Designing a minibinder against a SnoaL-like domain-containing protein

Target sequence: MHKYQKLVAESFEVLFDANQSVDDVRPFFANNYTQWVDGKSLDYDGFFQHVVALKEVIATAHVEFIEFMVEGDTAADIHDVFVTKKNGETLHVRVIAFFTFENNQIASVREMTHLLEGNESDHDLGSRT

Starting binder sequence: MSESILEELEQEYKKTEKKYERVEKLGSDSEASRQIKKWYEEKMEIIEQNMKLLRKRIKREKQ

In silico complex, binder last:
């Protein structure tokens, strides 16, 4: 497994671990981090507000990588996210994403999400703040 | 598996491109129209980067 795939995988594990704090996620991301998800842009501070919101809604989640392709300090992937919310509802989201990396941290993400199963009211869960 | 995913991405790209062209033909200059065009442009760019790297991977695996 490439070091950048490990970095992304570990960031997801910390993000979705109920025993890990929002601050435990911060080291995976560059201070100049930006993201674009389904038409919504966030910077570092906006992303970590999003992480707070996610940890309040999600009970458990896990990620399965379908493809992860690295070239230099960039990567493109396709992954599935399987979420169980604290209210017991579940969702299955497929993501296509493009990453950049700086200093072994995630520097940017651009992604499209596709809700495969779940409530349509959760369509924006990946970008909700 | 990689080849079937590539086919899915190509279909999604073509579908997105047709929607983009439809919005372009309307010629609207509204803020809403500009935001929709930008959304389609970003989606196509993300898909294109994925297909580019996936094609490189497929080529290496067949050598």
């Amino acid at each position: 497994m490439h070091k950048y795939q490990k970095l992304v995988a570990e960031s997801f594990e910390v993000l979705f671990d109920a025993n890990q704090s929002v601050d435990d996620v911060r080291p995976f991301f560059a201070n100049n981090y930006t993201q674009w998800v389904d038409g919504k842009s966030l910077d570092y501070d906006g992303f970590f507000q999003h992480v707070v919101a996610l940890k309040e809604v999600i009970a458990t989640a896990h990620v399965e990588f379908i493809e992860f392709m690295v070239e230099g300090d960039t990567a493109a992937d396709i992954h599935d996210v399987f979420v169980t919310k604290k209210n017991g509802e579940t969702l299955h989201v497929r993501v296509i994403a493009f990453f950049t990396f700086e200093n072994n941290q995630i520097a940017s993400v651009r992604e499209m999400t596709h809700l495969l199963e779940g409530n349509e009211s959760d369509h924006d869960l990946g970008s909700r703040t | 598996m990689s080849e079937s995913i590539l086919e899915e991405l190509e279909q999604e790209y073509k579908k997105t491109e047709k929607k983009y062209e439809r919005v372009e033909k309307l010629g609207s200059d509204s803020e809403a129209s500009r935001q929709i065009k930008k959304w389609y442009e970003e989606k196509m760019e993300i898909i294109e980067q994925n297909m580019k790297l996936l094609r490189k991977r497929i080529k290496r695996e067949k050598q």

All structures and binding outcomes here are computed predictions, not measurements.

1. Relative to the starting design, would K43Q be expected to raise or lower binding? Result: Lower it, most likely, so the start remains the running best. Lys43, in the binder's second helix, rests against target Met112. With glutamine there, the binder cannot be placed reliably on the target, so no new contacts are available to explain the drop.

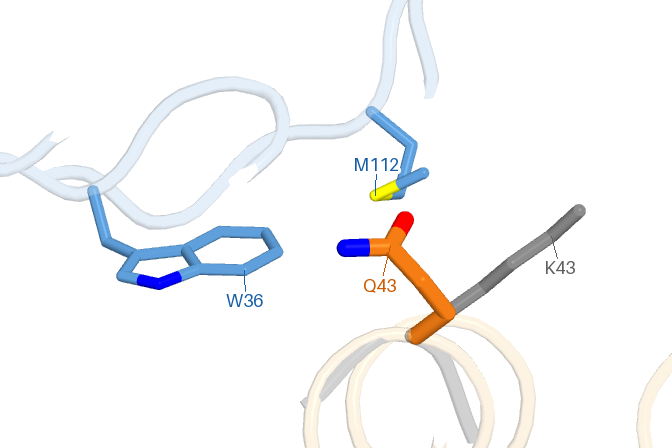
K43Q, laid onto the earlier design's pose, with the old side chain gray, the new one orange, and target Trp36 and Met112 blue. Throughout, dashed lines are the polar contacts of just the one model drawn; only those that persist from model to model count as bonds in the text.

2. What is the verdict on W39T with K52R? Result: Very favourable, with much stronger predicted binding, and both helix 2 substitutions are kept. The bulky binder Trp39 touches target Trp36 and Met112 and hydrogen-bonds to the Asp38 backbone; the smaller threonine retains only Trp36. Binder Lys52 has no lasting partner, whereas arginine forms a salt bridge with target Glu71. Helix 1 also gains contacts: its Glu8 pairs with target Arg94, and its Leu9 meets target Ile78 and Ile96. Less bulk may let the helices settle better, but neither substitution can be credited alone.

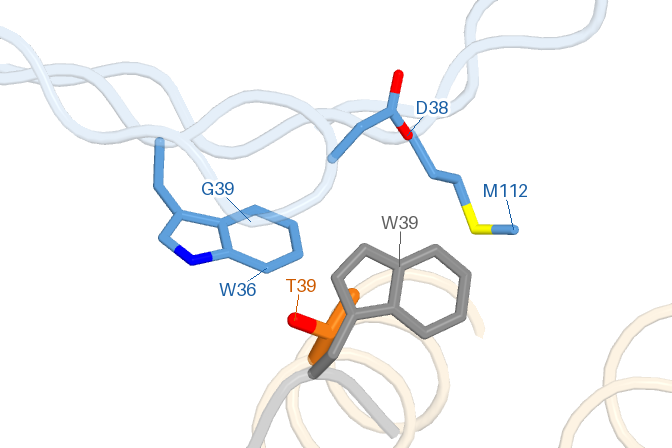
W39T beside target Trp36, Asp38, Gly39 and Met112.

3. Where does the variant with K43M and N50V stand relative to the running best? Result: Behind it in predicted binding, so neither is kept. At binder position 43, methionine still touches target Trp36 and Met112 but lacks lysine's salt bridge to Asp38. Further along helix 2, valine adds contact with target Ile78 but gives up asparagine's hydrogen bonds to the backbone of target Asp77 and Ala97. Either polar loss could matter.

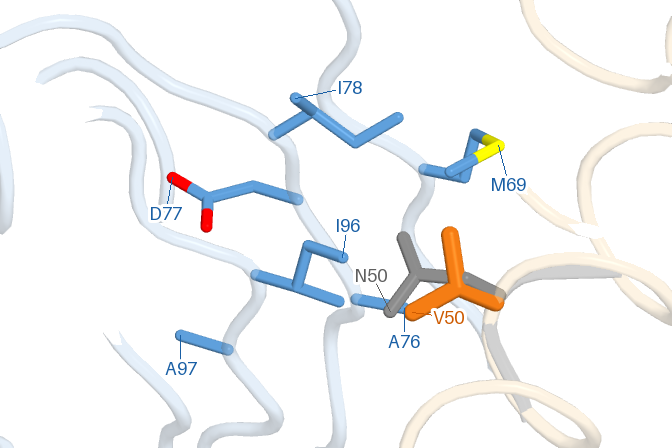
N50V among target Ala76, Asp77, Ile78, Ile96 and Ala97.

4. Does E12Y undermine or build on what the running best does well? Result: It builds on it, improving predicted binding, and is carried forward. In helix 1, binder Glu12 touches target Met112 and hydrogen-bonds to His114. Tyrosine instead lies against target Ile96 and His114. Its ring probably covers this partly hydrophobic patch well enough to outweigh the lost hydrogen bond. Binder Thr39 also gains contact with target Gly39.

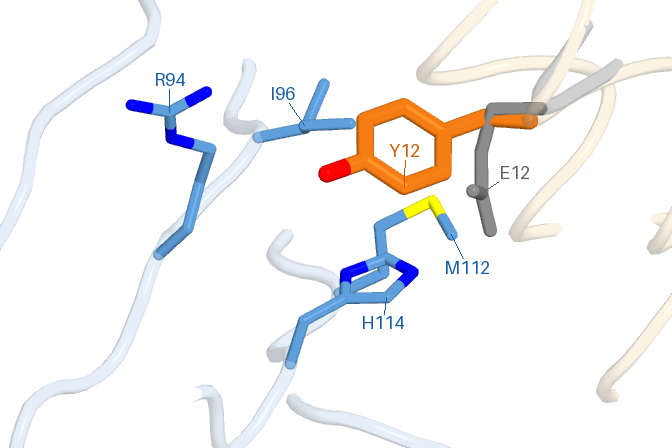
E12Y near target Arg94, Ile96, Met112 and His114.

5. Is the variant with N50V alone a stronger binder? Result: No, it is predicted to be much weaker and is dropped. Binder Val50 touches target Ala76, Ile78 and Ile96, but its side chain cannot hydrogen-bond to the Asp77 and Ala97 backbone as asparagine does. Binder Ile46 also loses contact with target Ala97. The likely cost is covering polar backbone groups in the target's strands without giving them a partner.

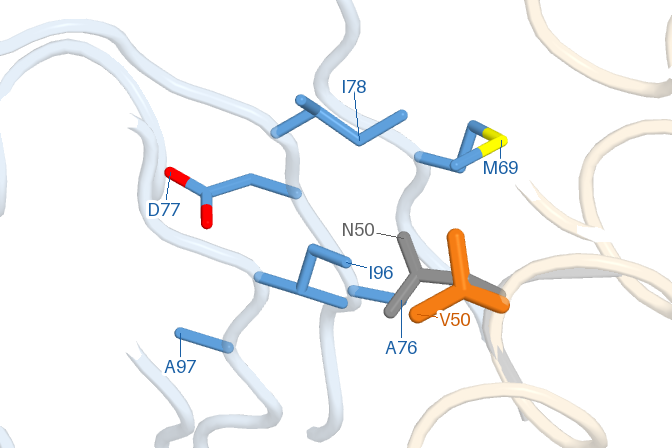
N50V with target Met69, Ala76, Asp77, Ile78, Ile96 and Ala97.

6. Would L53A with K56M be expected to raise or lower binding? Result: Lower it sharply, and the running best stands. Late in helix 2, binder Leu53 lies against target Met69 and Glu71, while binder Lys56 forms a salt bridge with that glutamate. The variant has no dependable bound structure. Alanine removes hydrophobic bulk and methionine removes a charge, and either could be responsible.

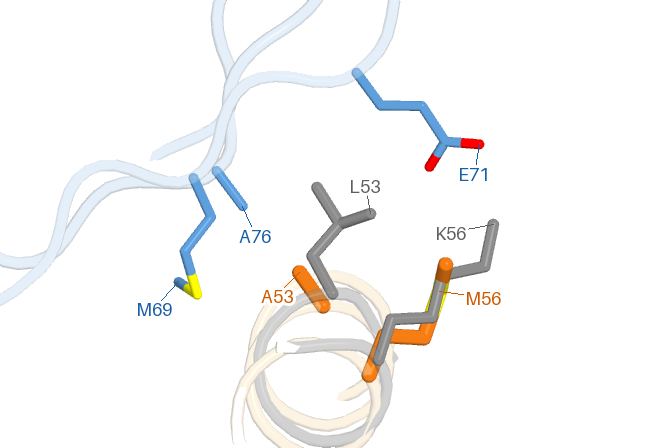
L53A and K56M beside target Met69, Glu71 and Ala76.

7. What is the verdict on L53N with R57E? Result: Very unfavourable, with far weaker predicted binding, so both are discarded. In helix 2, binder Arg57 pairs with target Glu67, hydrogen-bonds to the Phe68 backbone and touches Met69. The variant's placement is uncertain. Plausibly the new glutamate repels target Glu67, and polar asparagine suits target Met69 less well than leucine does, but this step cannot separate the two.

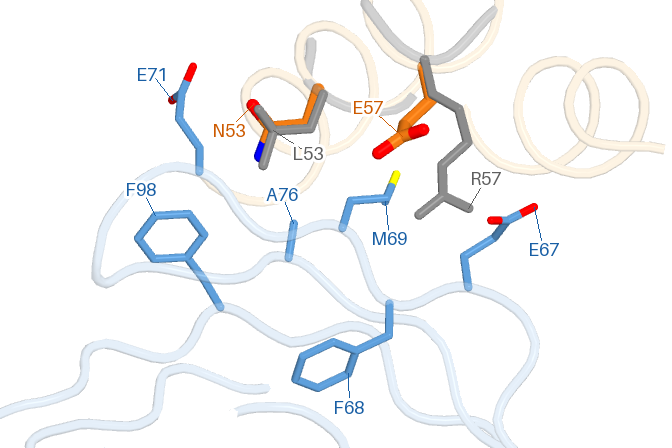
L53N and R57E, laid onto the earlier design's pose, near target Glu67, Phe68, Met69 and Glu71.

8. Where does the E45D variant stand relative to the running best? Result: Ahead in predicted binding, and it becomes the running best. Both acids form a salt bridge from binder helix 2 to target Arg110, while binder Lys43 loses some packing against target Asp38. The shorter aspartate may give up less freedom on pairing, but the contacts themselves do not explain the gain.

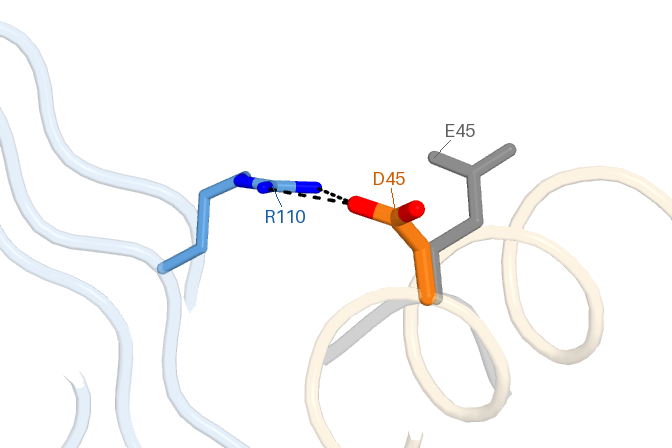
E45D beside target Arg110.

9. Do T39Y and L53E undermine or build on the running best? Result: They undermine predicted binding severely, and neither is kept. Binder Thr39 sits against target Trp36 and the loop residue Gly39, and binder Leu53 against target Met69 and Glu71. No trustworthy arrangement emerges for the variant. Tyrosine may crowd the loop, and glutamate would put a negative charge beside target Glu71.

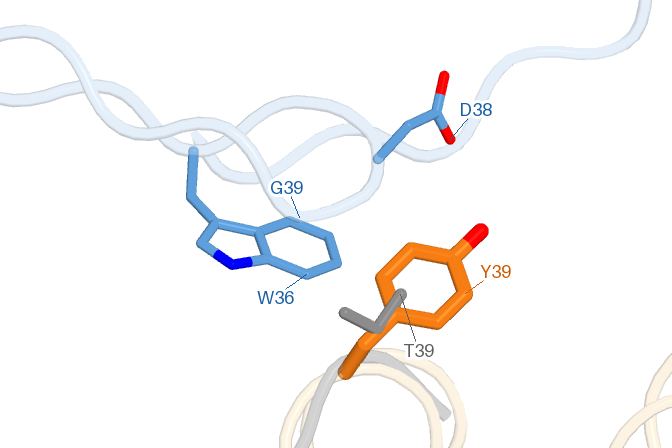
T39Y, laid onto the earlier design's pose, near target Trp36, Asp38 and Gly39.

10. Is the N50L variant a stronger binder? Result: No, it is modelled as weaker, so binder Asn50 stays. Leucine touches target Ile78 and Ile96 but loses Met69, Ala76 and the backbone hydrogen bonds. Packing shifts elsewhere too: binder Leu9 leaves target Ile96, and binder Ile46 trades target Ala97 for Phe98. A larger hydrophobic group apparently cannot replace the amide either.

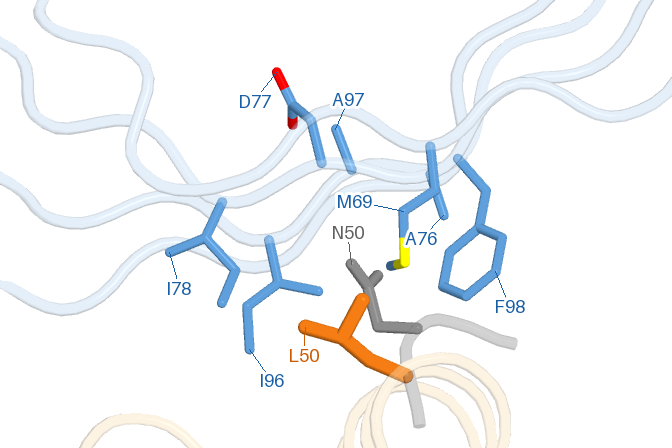
N50L among target Met69, Ala76, Asp77, Ile78, Ile96 and Ala97.

11. Would K43Q with R57K be expected to raise or lower binding? Result: Raise it, most likely, and both are carried forward. Binder Gln43 stays against target Trp36 and Met112, replacing the salt bridge to Asp38 with a hydrogen bond. Binder Lys57 keeps the salt bridge to target Glu67 but loses Phe68 and Met69, and binder Thr39 now touches target Asp38. K43Q alone lowers predicted binding in step 1, so the difference may come from R57K or from intervening substitutions such as the nearby W39T.

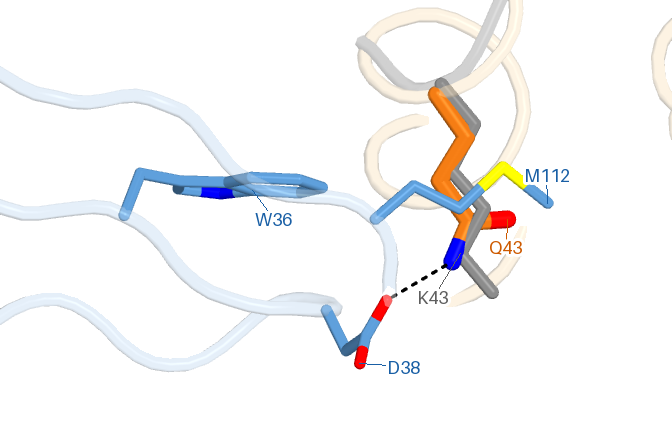
K43Q beside target Trp36, Asp38 and Met112.

12. What is the verdict on E42P with K57R? Result: Unfavourable, with weaker predicted binding, and both are dropped. Binder Glu42 touches target Trp36 and pairs with Arg110; proline keeps only Trp36. Binder Arg57 regains its hydrogen bond to the target Phe68 backbone, while binder Ser2 loses its bond to target Glu67. Proline may distort helix 2, although the return to arginine could also contribute.

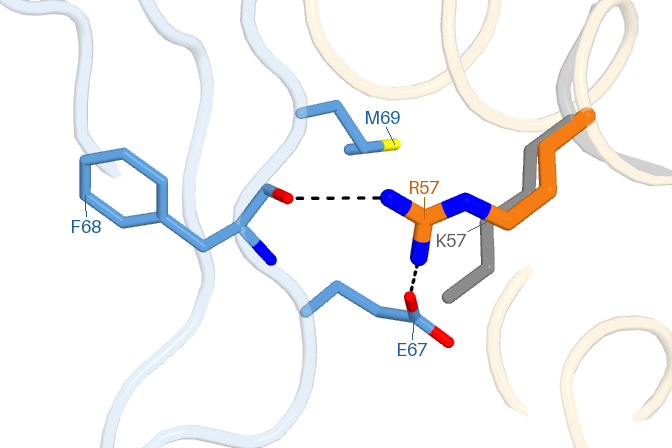
K57R beside target Glu67, Phe68 and Met69.

13. Where does the I46L variant stand relative to the running best? Result: Behind it in computed binding, so isoleucine stays. Midway along helix 2, binder Ile46 nestles among target Trp36, Ile96, Ala97, Arg110 and Glu111. Leucine leaves Trp36 and reaches target Phe98 and Met112, while binder Glu42 trades its salt bridge with target Arg110 for a hydrogen bond to Trp36. As the two side chains match in size, branching probably determines the fit.

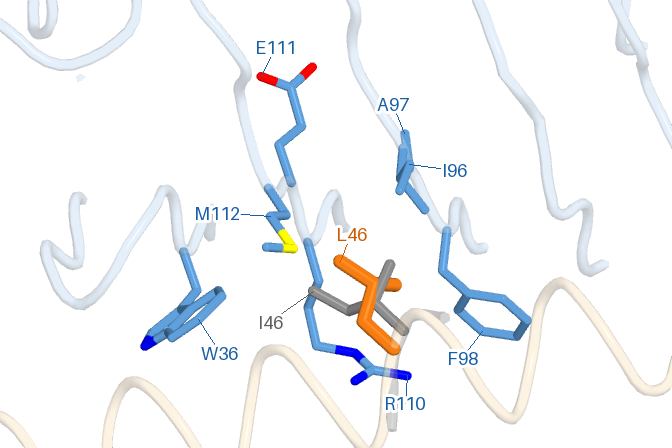
I46L among target Trp36, Ile96, Phe98, Arg110 and Met112.

14. Does S2K undermine or build on the running best? Result: Neither; predicted binding roughly keeps pace, and the substitution is not adopted. At the start of helix 1, the hydrogen bond from binder Ser2 to target Glu67 gives way to packing and a salt bridge. A charge pair so near the chain end may be too mobile or exposed to add much.

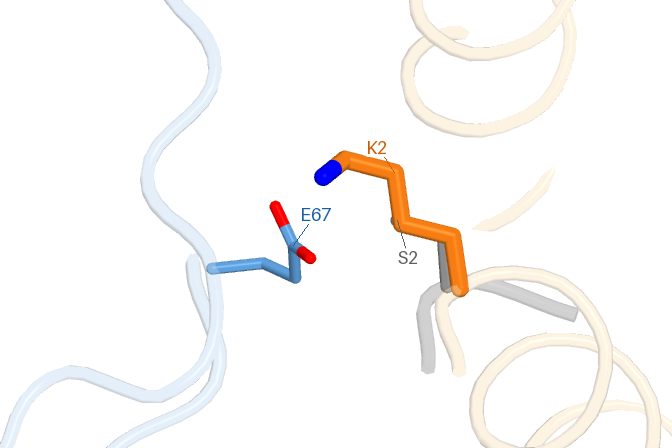
S2K beside target Glu67.

15. Is the E42G variant a stronger binder? Result: No, it is expected to bind about as well, and the running best is unchanged. Glycine only grazes target Trp36 and Arg110, the salt bridge disappears, and binder Thr39 also loses target Trp36. The contacts of binder Glu42 thus seem dispensable, which suggests that losing them is not what lowers the prediction in step 12 or 13.

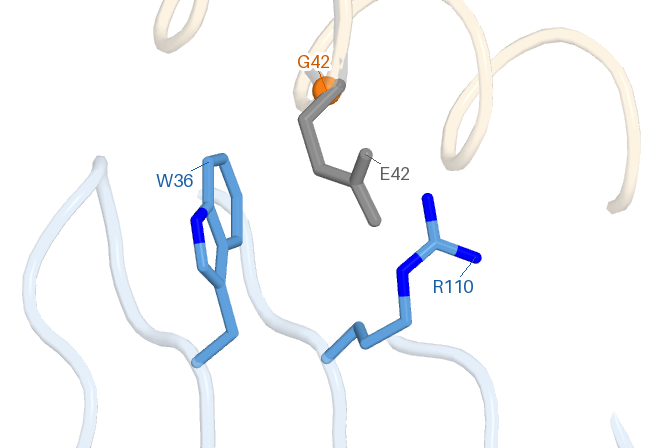
E42G near target Trp36 and Arg110.

16. On the present running best, would N50V be expected to raise or lower binding? Result: Lower it, most likely, and it is not kept. Valine again gains target Ile78 at the cost of the hydrogen bonds to the Asp77 and Ala97 backbone. New packing of binder Ile5 against target Ile78, and of binder Lys57 against target Met69, apparently does not compensate.

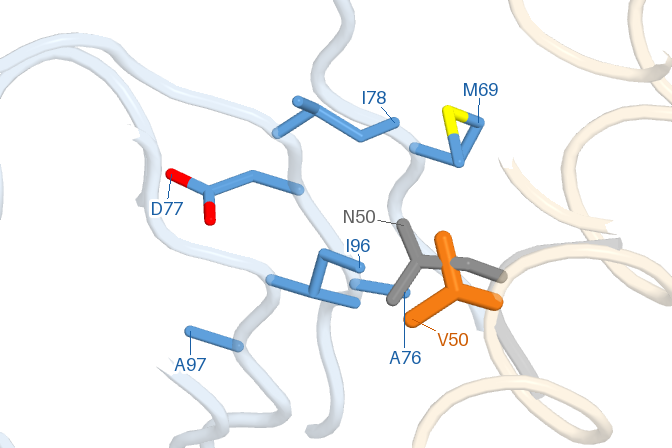
N50V beside target Ala76, Asp77, Ile78, Ile96 and Ala97.

The best design overall comes from step 11. It carries E12Y, W39T, K43Q, E45D, K52R and R57K, has a confidently modelled interface, and is predicted to bind far better than the start.

Final binder sequence: MSESILEELEQYYKKTEKKYERVEKLGSDSEASRQIKKTYEEQMDIIEQNMRLLRKKIKREKQ

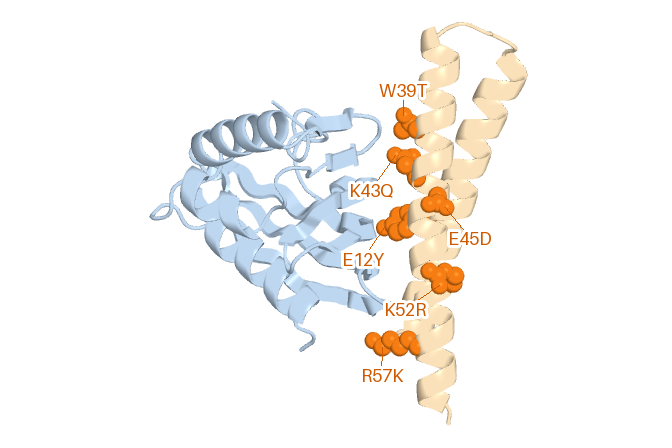
The whole final complex, with the target pale blue, the binder pale orange and side chains that differ from the start as orange spheres.

For this target, the predictions favour a helix laid across the strands, carrying Ile46 between target Trp36 and Ile96, Asn50 hydrogen-bonded to the backbone of target Asp77 and Ala97, and Leu53 against target Met69. Single substitutions support the first two, while the evidence for binder Leu53 comes only from paired ones. On the other helix, the predictions favour aromatic Tyr12 against target Ile96 and His114.

Around this core, they favour complementary charges: a short acid at binder position 45 for target Arg110, and positive side chains at 52 and 56 for target Glu71 and at 57 for target Glu67. The best design also has a small residue at 39 and a polar one at 43, beside the target's Asp38 loop. Of these outer choices, only Asp45 is shown to help on its own, and binder positions 2 and 42 tolerate some change.

The predictions argue against valine or leucine at binder position 50 and leucine at 46. With less certainty, they also argue against large aromatics at 39, proline at 42, small or polar residues at 53, and removing or reversing the positive charges at 56 and 57.